Scientist: The target is a Retrotransposon Copia-like N-terminal domain-containing protein from the pear Pyrus ussuriensis x Pyrus communis: MSNLNKLDFTTLEVSGRNYLKWVQDVKLHLIAKNLHPTIEDETNNPVGRAEKSTAMIFIRRHIHDALQTEYLAEEDPRALWVALADHFDH

The starting binder is an antibody Fv: VH: QVQLVQSGAEVKKPGASVKVSCKASGYISSTPVIEWVRQAPRQGLEWMGEIRFDNGRTRLNQKFKDRVTMTRDTSTSTVYMELSSLRSEDTAVYYCARPSYDKAFDYWGQGTLVTVSS VL: DIVMTQTPLSLSVTPGQPASISCRSSQSLLYDFDITFLYWYLHKPGQPPQLLIYEASERYSGVPDRFSGSGSGTDFTLKISRVEAEDVGVYYCMQALQNPVTFGGGTKVEIK

Here is the predicted structure of the unmutated complex.
């Protein structure tokens, strides 16, 4: 767990060719920080402001600049996560 | 675009209550949270709390917990902040705002002046 | 609560000259993934607050590049390289690391 911050990974490409690897890398880093709930349905598991903000910022840092612009209206980490899955998960 | 439109200015006497509305339009359908922030004329900005639009769950600044009630009406895309037992120090402009979790409060309503005077 | 302390309380600036505003938090605003939960707002008369800087140093969309944020941990600075008449208003730092969200006391910037 302590070494996950040393594992820089490639940002999500506009083509989505690396989508599945990118998903694994993001999940691994979020799990390492106990932030996985930020991308799940929080109906019964409320998550704090800092946790949601941390996950949002982390995810946006790891997508291509063009994708950051395309998904600029997304303000919640789960909403962004689901939107990317809808676009790229085939 | 998100647009937040608040109810008009109010004049109240000490001990009364005020209910300020904030109607959202545009992109708000996913999991919106609405924040409430006030500013007294010569004071700084002060966070009052937030409400989740989809389930009505609130998180309140403990300073206001006993006097603030936040509610929502999903059919009109409107949230409400009610402040009770008003005092002269509650004279302020009350803002609703929509957070973006990466950029904090980047969309604000126009503000509602509440004046508390005898 | 995280206390946010701004200095100075006011600035009177000759047009075209630089301005600098300091903000200090009572505890570190640095979090996981090296994210800093420090924000700057401008509150102009008759308008709602507007976001200038997020994550201590990132300019919000449409904010001129004469505005820059810097700092780390507990000590932060907003700089305006050349103050213009439209920059008049009250500047606030804000932390969003934990509830309650708290603001600095504000710094009024005026043109002299």
């Amino acid at each position: 767990m302590s070494n996950l911050n040393k594992l820089d990974f490639t940002t999500l490409e506009v083509s989505g060719r690396n989508y599945l690897k990118w998903v694994q890398d993001v999940k691994l880093h979020l799990i390492a920080k106990n932030l996985h709930p930020t991308i799940e349905d929080e109906t019964n598991n409320p998550v704090g402001r800092a946790e949601k903000s941390t996950a949002m910022i982390f995810i946006r840092r790891h997508i291509h600049d063009a994708l950051q612009t395309e998904y600029l209206a997304e303000e919640d980490p789960r909403a962004l996560w689901v939107a990317l899955a809808d676009h790229f998960d085939h | 675009q998100v647009q937040l439109v608040q109810s008009g200015a109010e004049v109240k006497k000490p001990g009364a209550s005020v209910k300020v509305s904030c109607k959202a339009s545009g992109y708000i359908s996913s999991t919106p949270v609405i924040e409430w922030v006030r500013q007294a004329p010569r004071q700084g900005l002060e966070w009052m709390g937030e409400i989740r639009f989809d389930n009505g769950r609130t998180r309140l600044n403990q300073k206001f917990k006993d006097r603030v009630t936040m509610t929502r009406d999903t059919s009109t895309s409107t949230v409400y902040m009610e402040l009770s037992s008003l005092r002269s120090e509650d004279t302020a402009v009350y803002y609703c705002a929509r957070p973006s979790y990466d950029k904090a409060f980047d969309y604000w309503g126009q503000g509602t002046l509440v004046t508390v005077s005898s | 609560d995280i206390v946010m302390t701004q200095t100075p309380l006011s600035l009177s600036v000759t047009p075209g000259q630089p301005a600098s505003i300091s903000c200090r938090s009572s505890q570190s605003l640095l979090y996981d993934f090296d994210i800093t939960f420090l924000y700057w707002y401008l509150h102009k008369p008759g308008q709602p607050p507007q976001l200038l800087i997020y994550e201590a140093s990132e300019r919000y969309s449409g904010v001129p590049d004469r505005f820059s944020g810097s700092g780390s941990g507990t000590d932060f600075t907003l700089k305006i390289s050349r103050v213009e008449a439209e920059d008049v208003g009250v500047y606030y730092c804000m932390q969003a690391l934990q509830n309650p969200v708290t603001f600095g006391g504000g710094t009024k910037v005026e043109i002299k």

With each chain numbered sequentially, where do they meet?

Colleague: On a mostly helical patch. The heavy chain forms salt bridges with target E42, R49, R60 and E75, and covers target M56 and I57. The light chain's first binding loop, CDR-L1, lies against target K33, T54 and F58. All the structures and outcomes here are model predictions, untested by experiment.

Scientist: Does the mutant with heavy K103→A and light D32→P bind more tightly or more loosely than the start?

Colleague: More tightly, by prediction, so it becomes the working design. Heavy K103, in CDR-H3, holds a positive charge near target R60, whereas alanine rests against target R49. Light residue 32 touches target K33 either way. Heavy Y101 also shifts its packing from target K52 and S53 to I57, R60 and E75. Relieved repulsion may help, but neither swap can be credited alone.

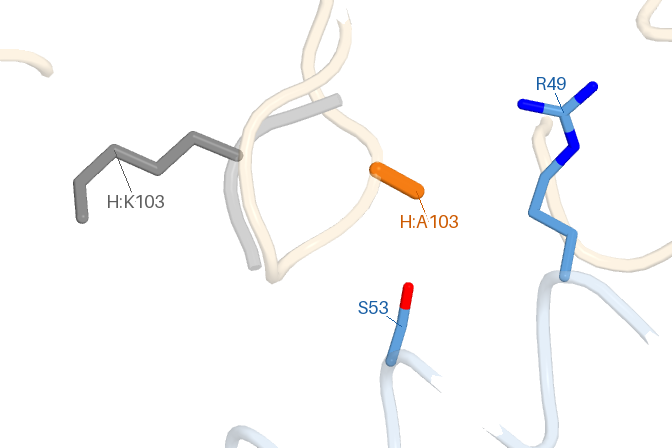
Heavy K103→A near target R49 and S53, with the old binder laid onto the new pose, the old side chain gray, the new one orange and target residues blue. The close-ups each come from a single predicted structure, whose polar contacts are dashed; the text follows the consensus of the predictions, so the two can differ.

Scientist: Rate heavy P99→N as positive, negative or null for affinity.

Colleague: Negative, the predictions say. Both residues only graze the target from CDR-H3. Salt bridges to target R60 and R61 appear elsewhere, but heavy Y101 loses its packing against target I57, R60 and E75. The rigid proline may help position that ring, and it stays.

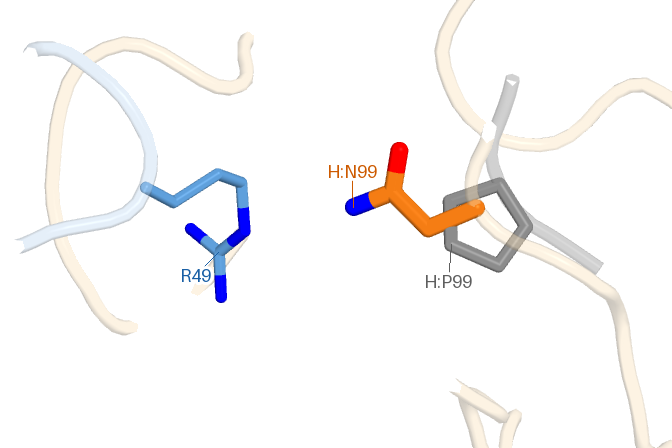
Heavy P99→N near target R49.

Scientist: Should I expect heavy S29→A with heavy Y101→K to boost binding?

Colleague: No, expect a decline. In CDR-H1, alanine gives up serine's hydrogen bond to target E75. Lysine makes hydrogen bonds of its own, but lacks the ring's packing against target I57 and E75 and brings a positive charge near target R60. Either swap could be responsible.

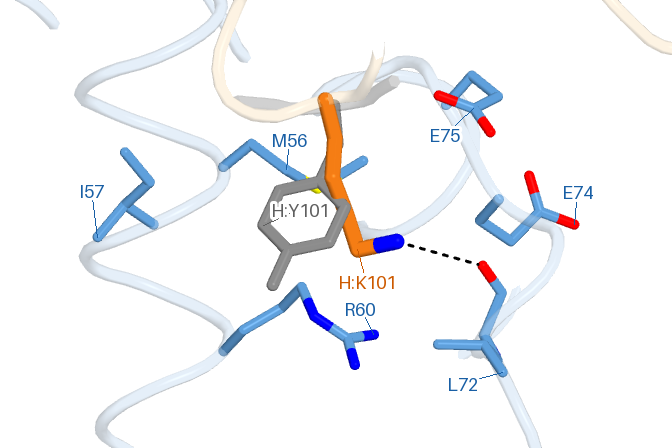
Heavy Y101→K among target M56, I57, R60, L72, E74 and E75.

Scientist: Does light Y31→T make this a weaker binder?

Colleague: Yes, it is predicted to be weaker. This CDR-L1 tyrosine lies against target A50, E51 and T54 and hydrogen-bonds to E51. Threonine only brushes T54, and heavy A103 loses contact with target R49. Those losses may explain the decline in this design.

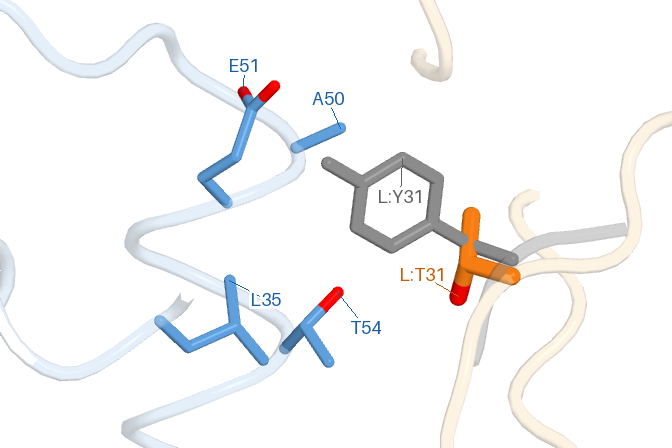
Light Y31→T beside target L35, A50, E51 and T54.

Scientist: Is binding better after heavy Y101→D, or not?

Colleague: It's worse in the model. Aspartate forms a salt bridge with target R60 and still touches M56 and E75, but leaves I57. Light Y31 also loses its hydrogen bond to target E51. A charge pair seems a poor substitute for the broad ring.

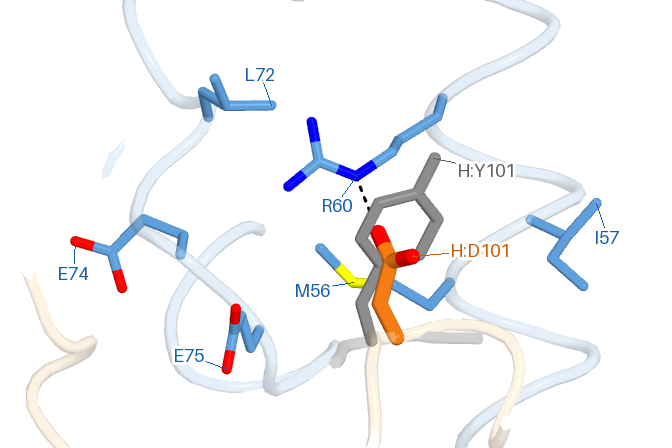
Heavy Y101→D among target M56, I57, R60, L72, E74 and E75.

Scientist: Would heavy D102→T tighten or loosen the grip?

Colleague: Tighten it, by prediction, and the swap joins the working design. Both side chains reach from CDR-H3 to target I57, and light Y31 loses its hydrogen bond to target E51, so the contacts don't explain the gain. Perhaps neutral threonine, with its methyl group, suits a hydrophobic neighbour better than a charge does.

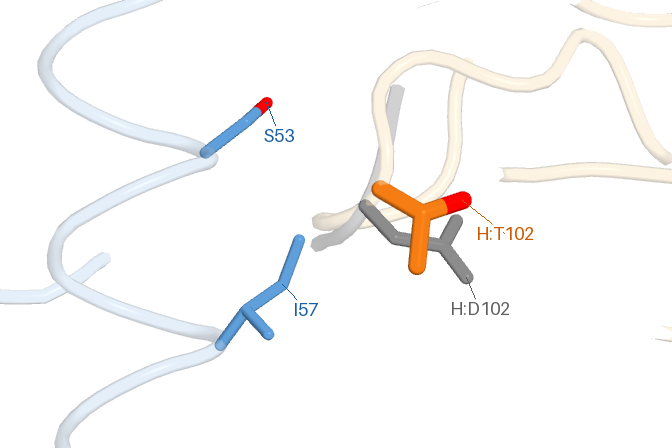
Heavy D102→T beside target S53 and I57.

Scientist: With that threonine in place, does heavy Y101→D bind more tightly or more loosely?

Colleague: More loosely again, as modelled. The salt bridge to target R60 forms, but the packing against I57 and a backbone hydrogen bond to target E75 go. The preference for tyrosine apparently holds with or without an acidic neighbour.

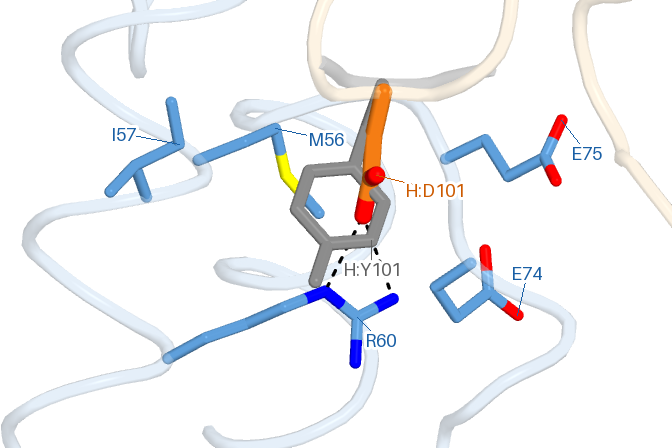
Heavy Y101→D among target M56, I57, R60, E74 and E75.

Scientist: How would you rate heavy R59→Y with heavy Y101→L for affinity?

Colleague: Negative, as computed. In CDR-H2, arginine hydrogen-bonds to the backbone of target V47, while tyrosine merely skims P46 and V47. Leucine keeps target M56 and R60 but loses I57 and E75, and heavy A103 comes away from target R49. The two swaps' costs can't be separated.

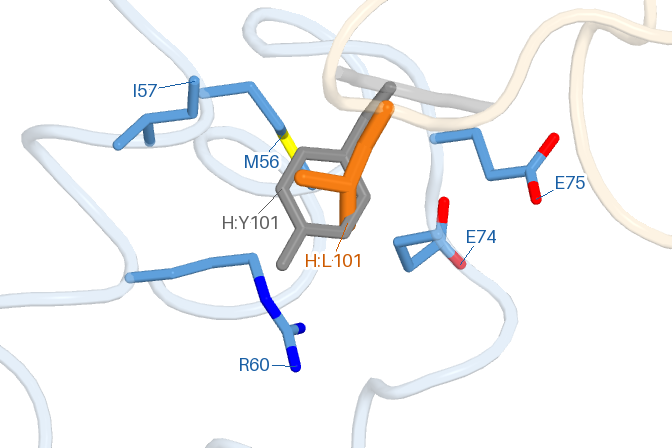
Heavy Y101→L among target M56, I57, R60, E74 and E75.

Scientist: Should I expect a boost from light E55→Y?

Colleague: No, expect binding to decline. This CDR-L2 glutamate only grazes target I57 and R61, whereas tyrosine presses against I57 and hydrogen-bonds to target S53. However, heavy T102 loses target I57, heavy A103 loses target R49, and light F33 loses its backbone hydrogen bond to target R61. The ring may crowd out more useful contacts.

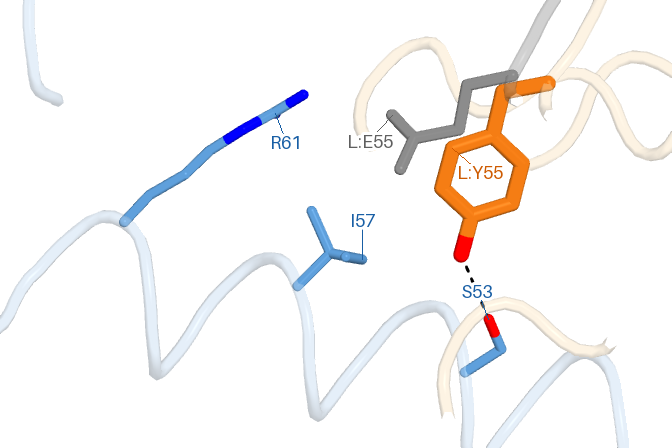
Light E55→Y beside target S53, I57 and R61.

Scientist: Does heavy R52→Q weaken the binder?

Colleague: No, predicted binding is about unchanged, so the working design stands. This CDR-H2 arginine forms a salt bridge with target E42 but also sits near the positive target K52. Glutamine hardly reaches either, so losing an attraction and a repulsion may cancel out.

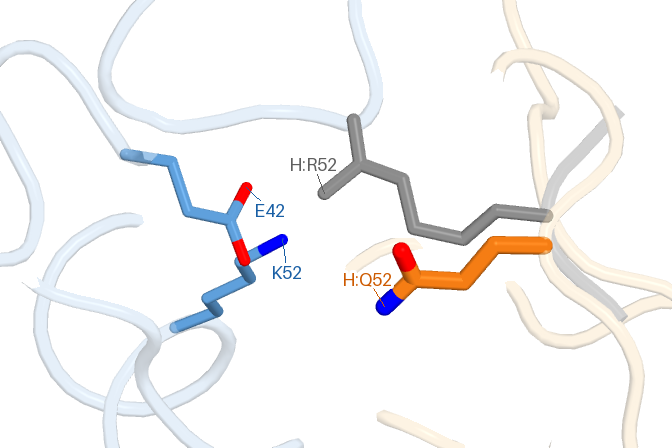
Heavy R52→Q near target E42 and K52.

Scientist: Is binding better after heavy R52→Y, or not?

Colleague: Not better; it is computed to be about the same. Tyrosine makes no lasting target contact, which again suggests that arginine contributes little on balance. Arginine stays.

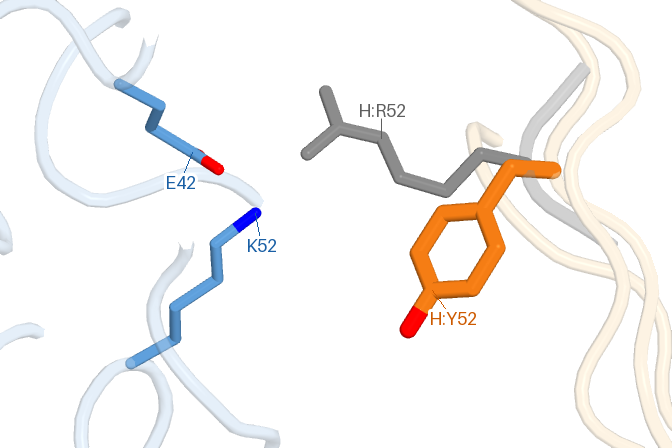
Heavy R52→Y near target E42 and K52.

Scientist: Would light Y31→A tighten or loosen the grip?

Colleague: Tighten it, in the model, and the working design takes it on. Alanine gives up the ring's packing against target A50, E51 and T54, only brushing the last, while light P32 settles against T54.

Scientist: How does that square with threonine at the same position?

Colleague: Smaller can't simply be better. The threonine mutant removes a tyrosine that hydrogen-bonds to target E51, whereas here that bond is already absent. Alanine may also let the loop settle in a way that branched threonine doesn't. Since the backgrounds differ, both ideas remain inferences.

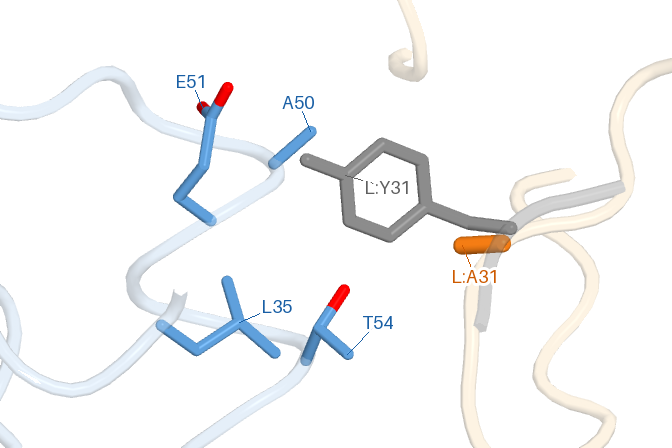
Light Y31→A beside target L35, A50, E51 and T54.

Scientist: Does the light E55→D mutant bind more tightly or more loosely than the working design?

Colleague: Neither; it is predicted to bind about as well. The shorter acid trades packing against target I57 for a salt bridge with target R61, apparently an even exchange. Glutamate stays.

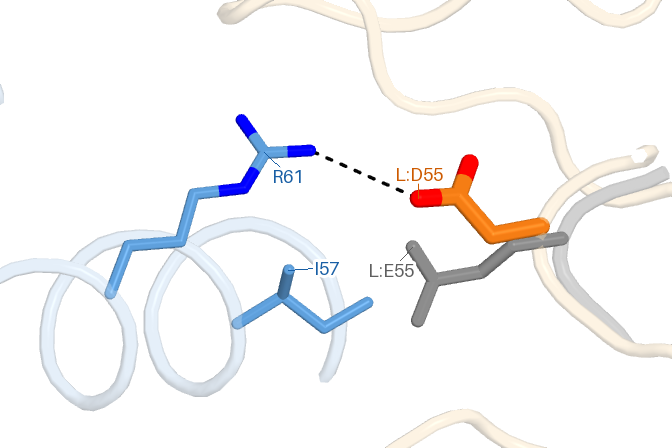
Light E55→D beside target I57 and R61.

Scientist: Rate light A31→Y with light A96→M for affinity.

Colleague: Negative, by prediction. Tyrosine regains target E51 and T54, and methionine reaches from CDR-L3 to target R49, which alanine only skims. But light P32 leaves target T54, and heavy R59 loses its hydrogen bond to target V47. That fits a preference for light A31, though the methionine could also cost something.

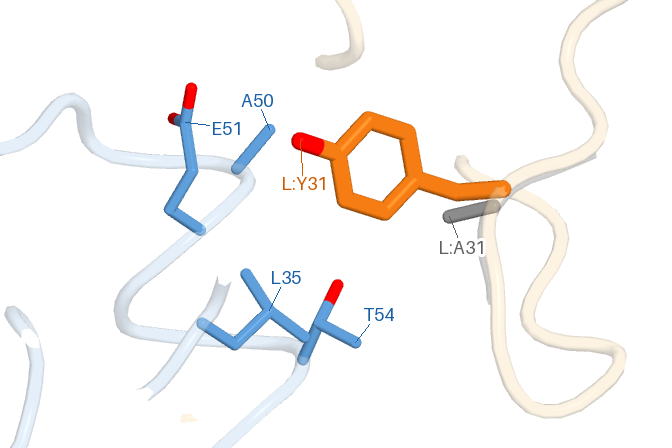
Light A31→Y beside target L35, A50, E51 and T54.

Scientist: Should I expect light I35→R to boost binding?

Colleague: No, expect a drop. This CDR-L1 isoleucine nestles against target T54, I57 and R61. Arginine keeps the first two and adds hydrogen bonds to target S53, but heavy T102, heavy A103 and light P32 lose their packing against target I57, R49 and T54, respectively. The long, charged side chain seems to disturb its neighbours.

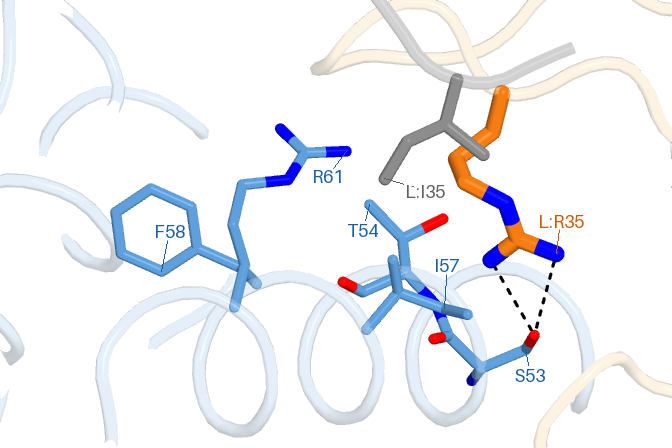
Light I35→R among target S53, T54, I57, F58 and R61.

Scientist: Do heavy R98→K and light P32→A together make a weaker binder?

Colleague: No, modelled binding is much the same, and neither swap is kept. In CDR-H3, lysine preserves the salt bridge to target E75. Alanine still touches target K33 but loses L35 and T54, and heavy Y101 loses its backbone hydrogen bond to target E75. Those losses appear tolerable in this combination.

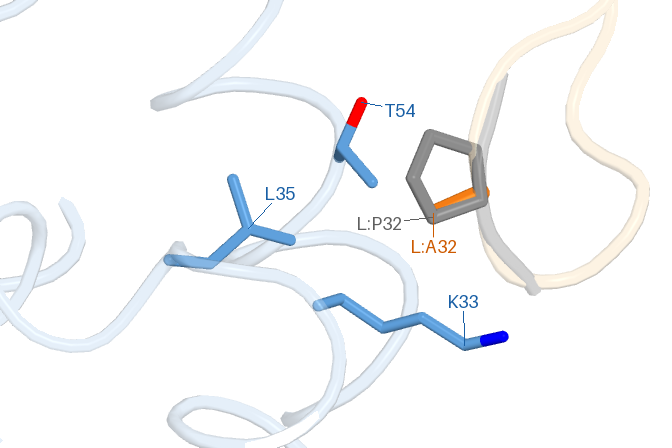
Light P32→A beside target K33, L35 and T54.

Scientist: Which design comes out best overall?

Colleague: The one carrying heavy D102→T and K103→A with light Y31→A and D32→P. It has a confidently modelled interface and is predicted to bind far better than the start.

Its sequence is: VH: QVQLVQSGAEVKKPGASVKVSCKASGYISSTPVIEWVRQAPRQGLEWMGEIRFDNGRTRLNQKFKDRVTMTRDTSTSTVYMELSSLRSEDTAVYYCARPSYTAAFDYWGQGTLVTVSS VL: DIVMTQTPLSLSVTPGQPASISCRSSQSLLAPFDITFLYWYLHKPGQPPQLLIYEASERYSGVPDRFSGSGSGTDFTLKISRVEAEDVGVYYCMQALQNPVTFGGGTKVEIK

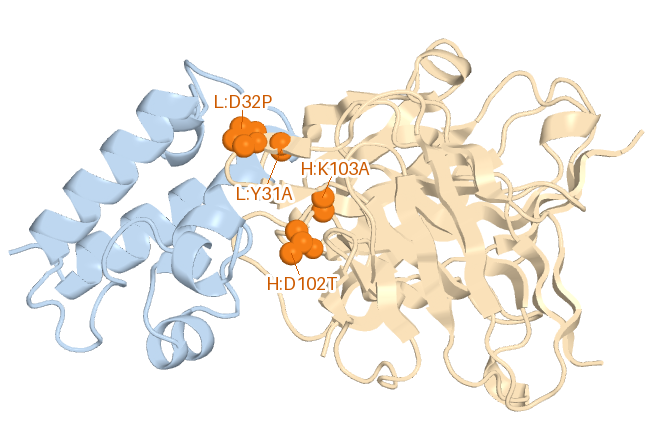
The whole final complex, with the target pale blue, the binder pale orange and the side chains that differ from the start as orange spheres.

Scientist: So what does this target want from a binder?

Colleague: The predictions favor aromatic and hydrophobic cover for its helices. Heavy Y101 spans target M56, I57, R60 and the loop residue E75, and every mutant replacing it fares worse. Light F33 covers target H29, L30, K33, T54 and F58, with light I35 and F37 alongside. Around these, the predictions favor compact, neutral residues: heavy T102 and A103, and light A31 and P32. Heavy P99 may hold its loop in shape.

Charge pairs complete the interface. Heavy E35 and E50 meet target R49, though no mutant probes them or the two phenylalanines. Target E75 pairs with a positive residue at heavy 98. Heavy 52 tolerates change, and light 55 accepts either acid.

The predictions argue against lysine near target R60, aspartate in place of heavy Y101, and bulky newcomers near target I57, such as light Y55 or R35. An extra hydrogen bond or salt bridge seems a poor bargain here when it costs several existing packing contacts.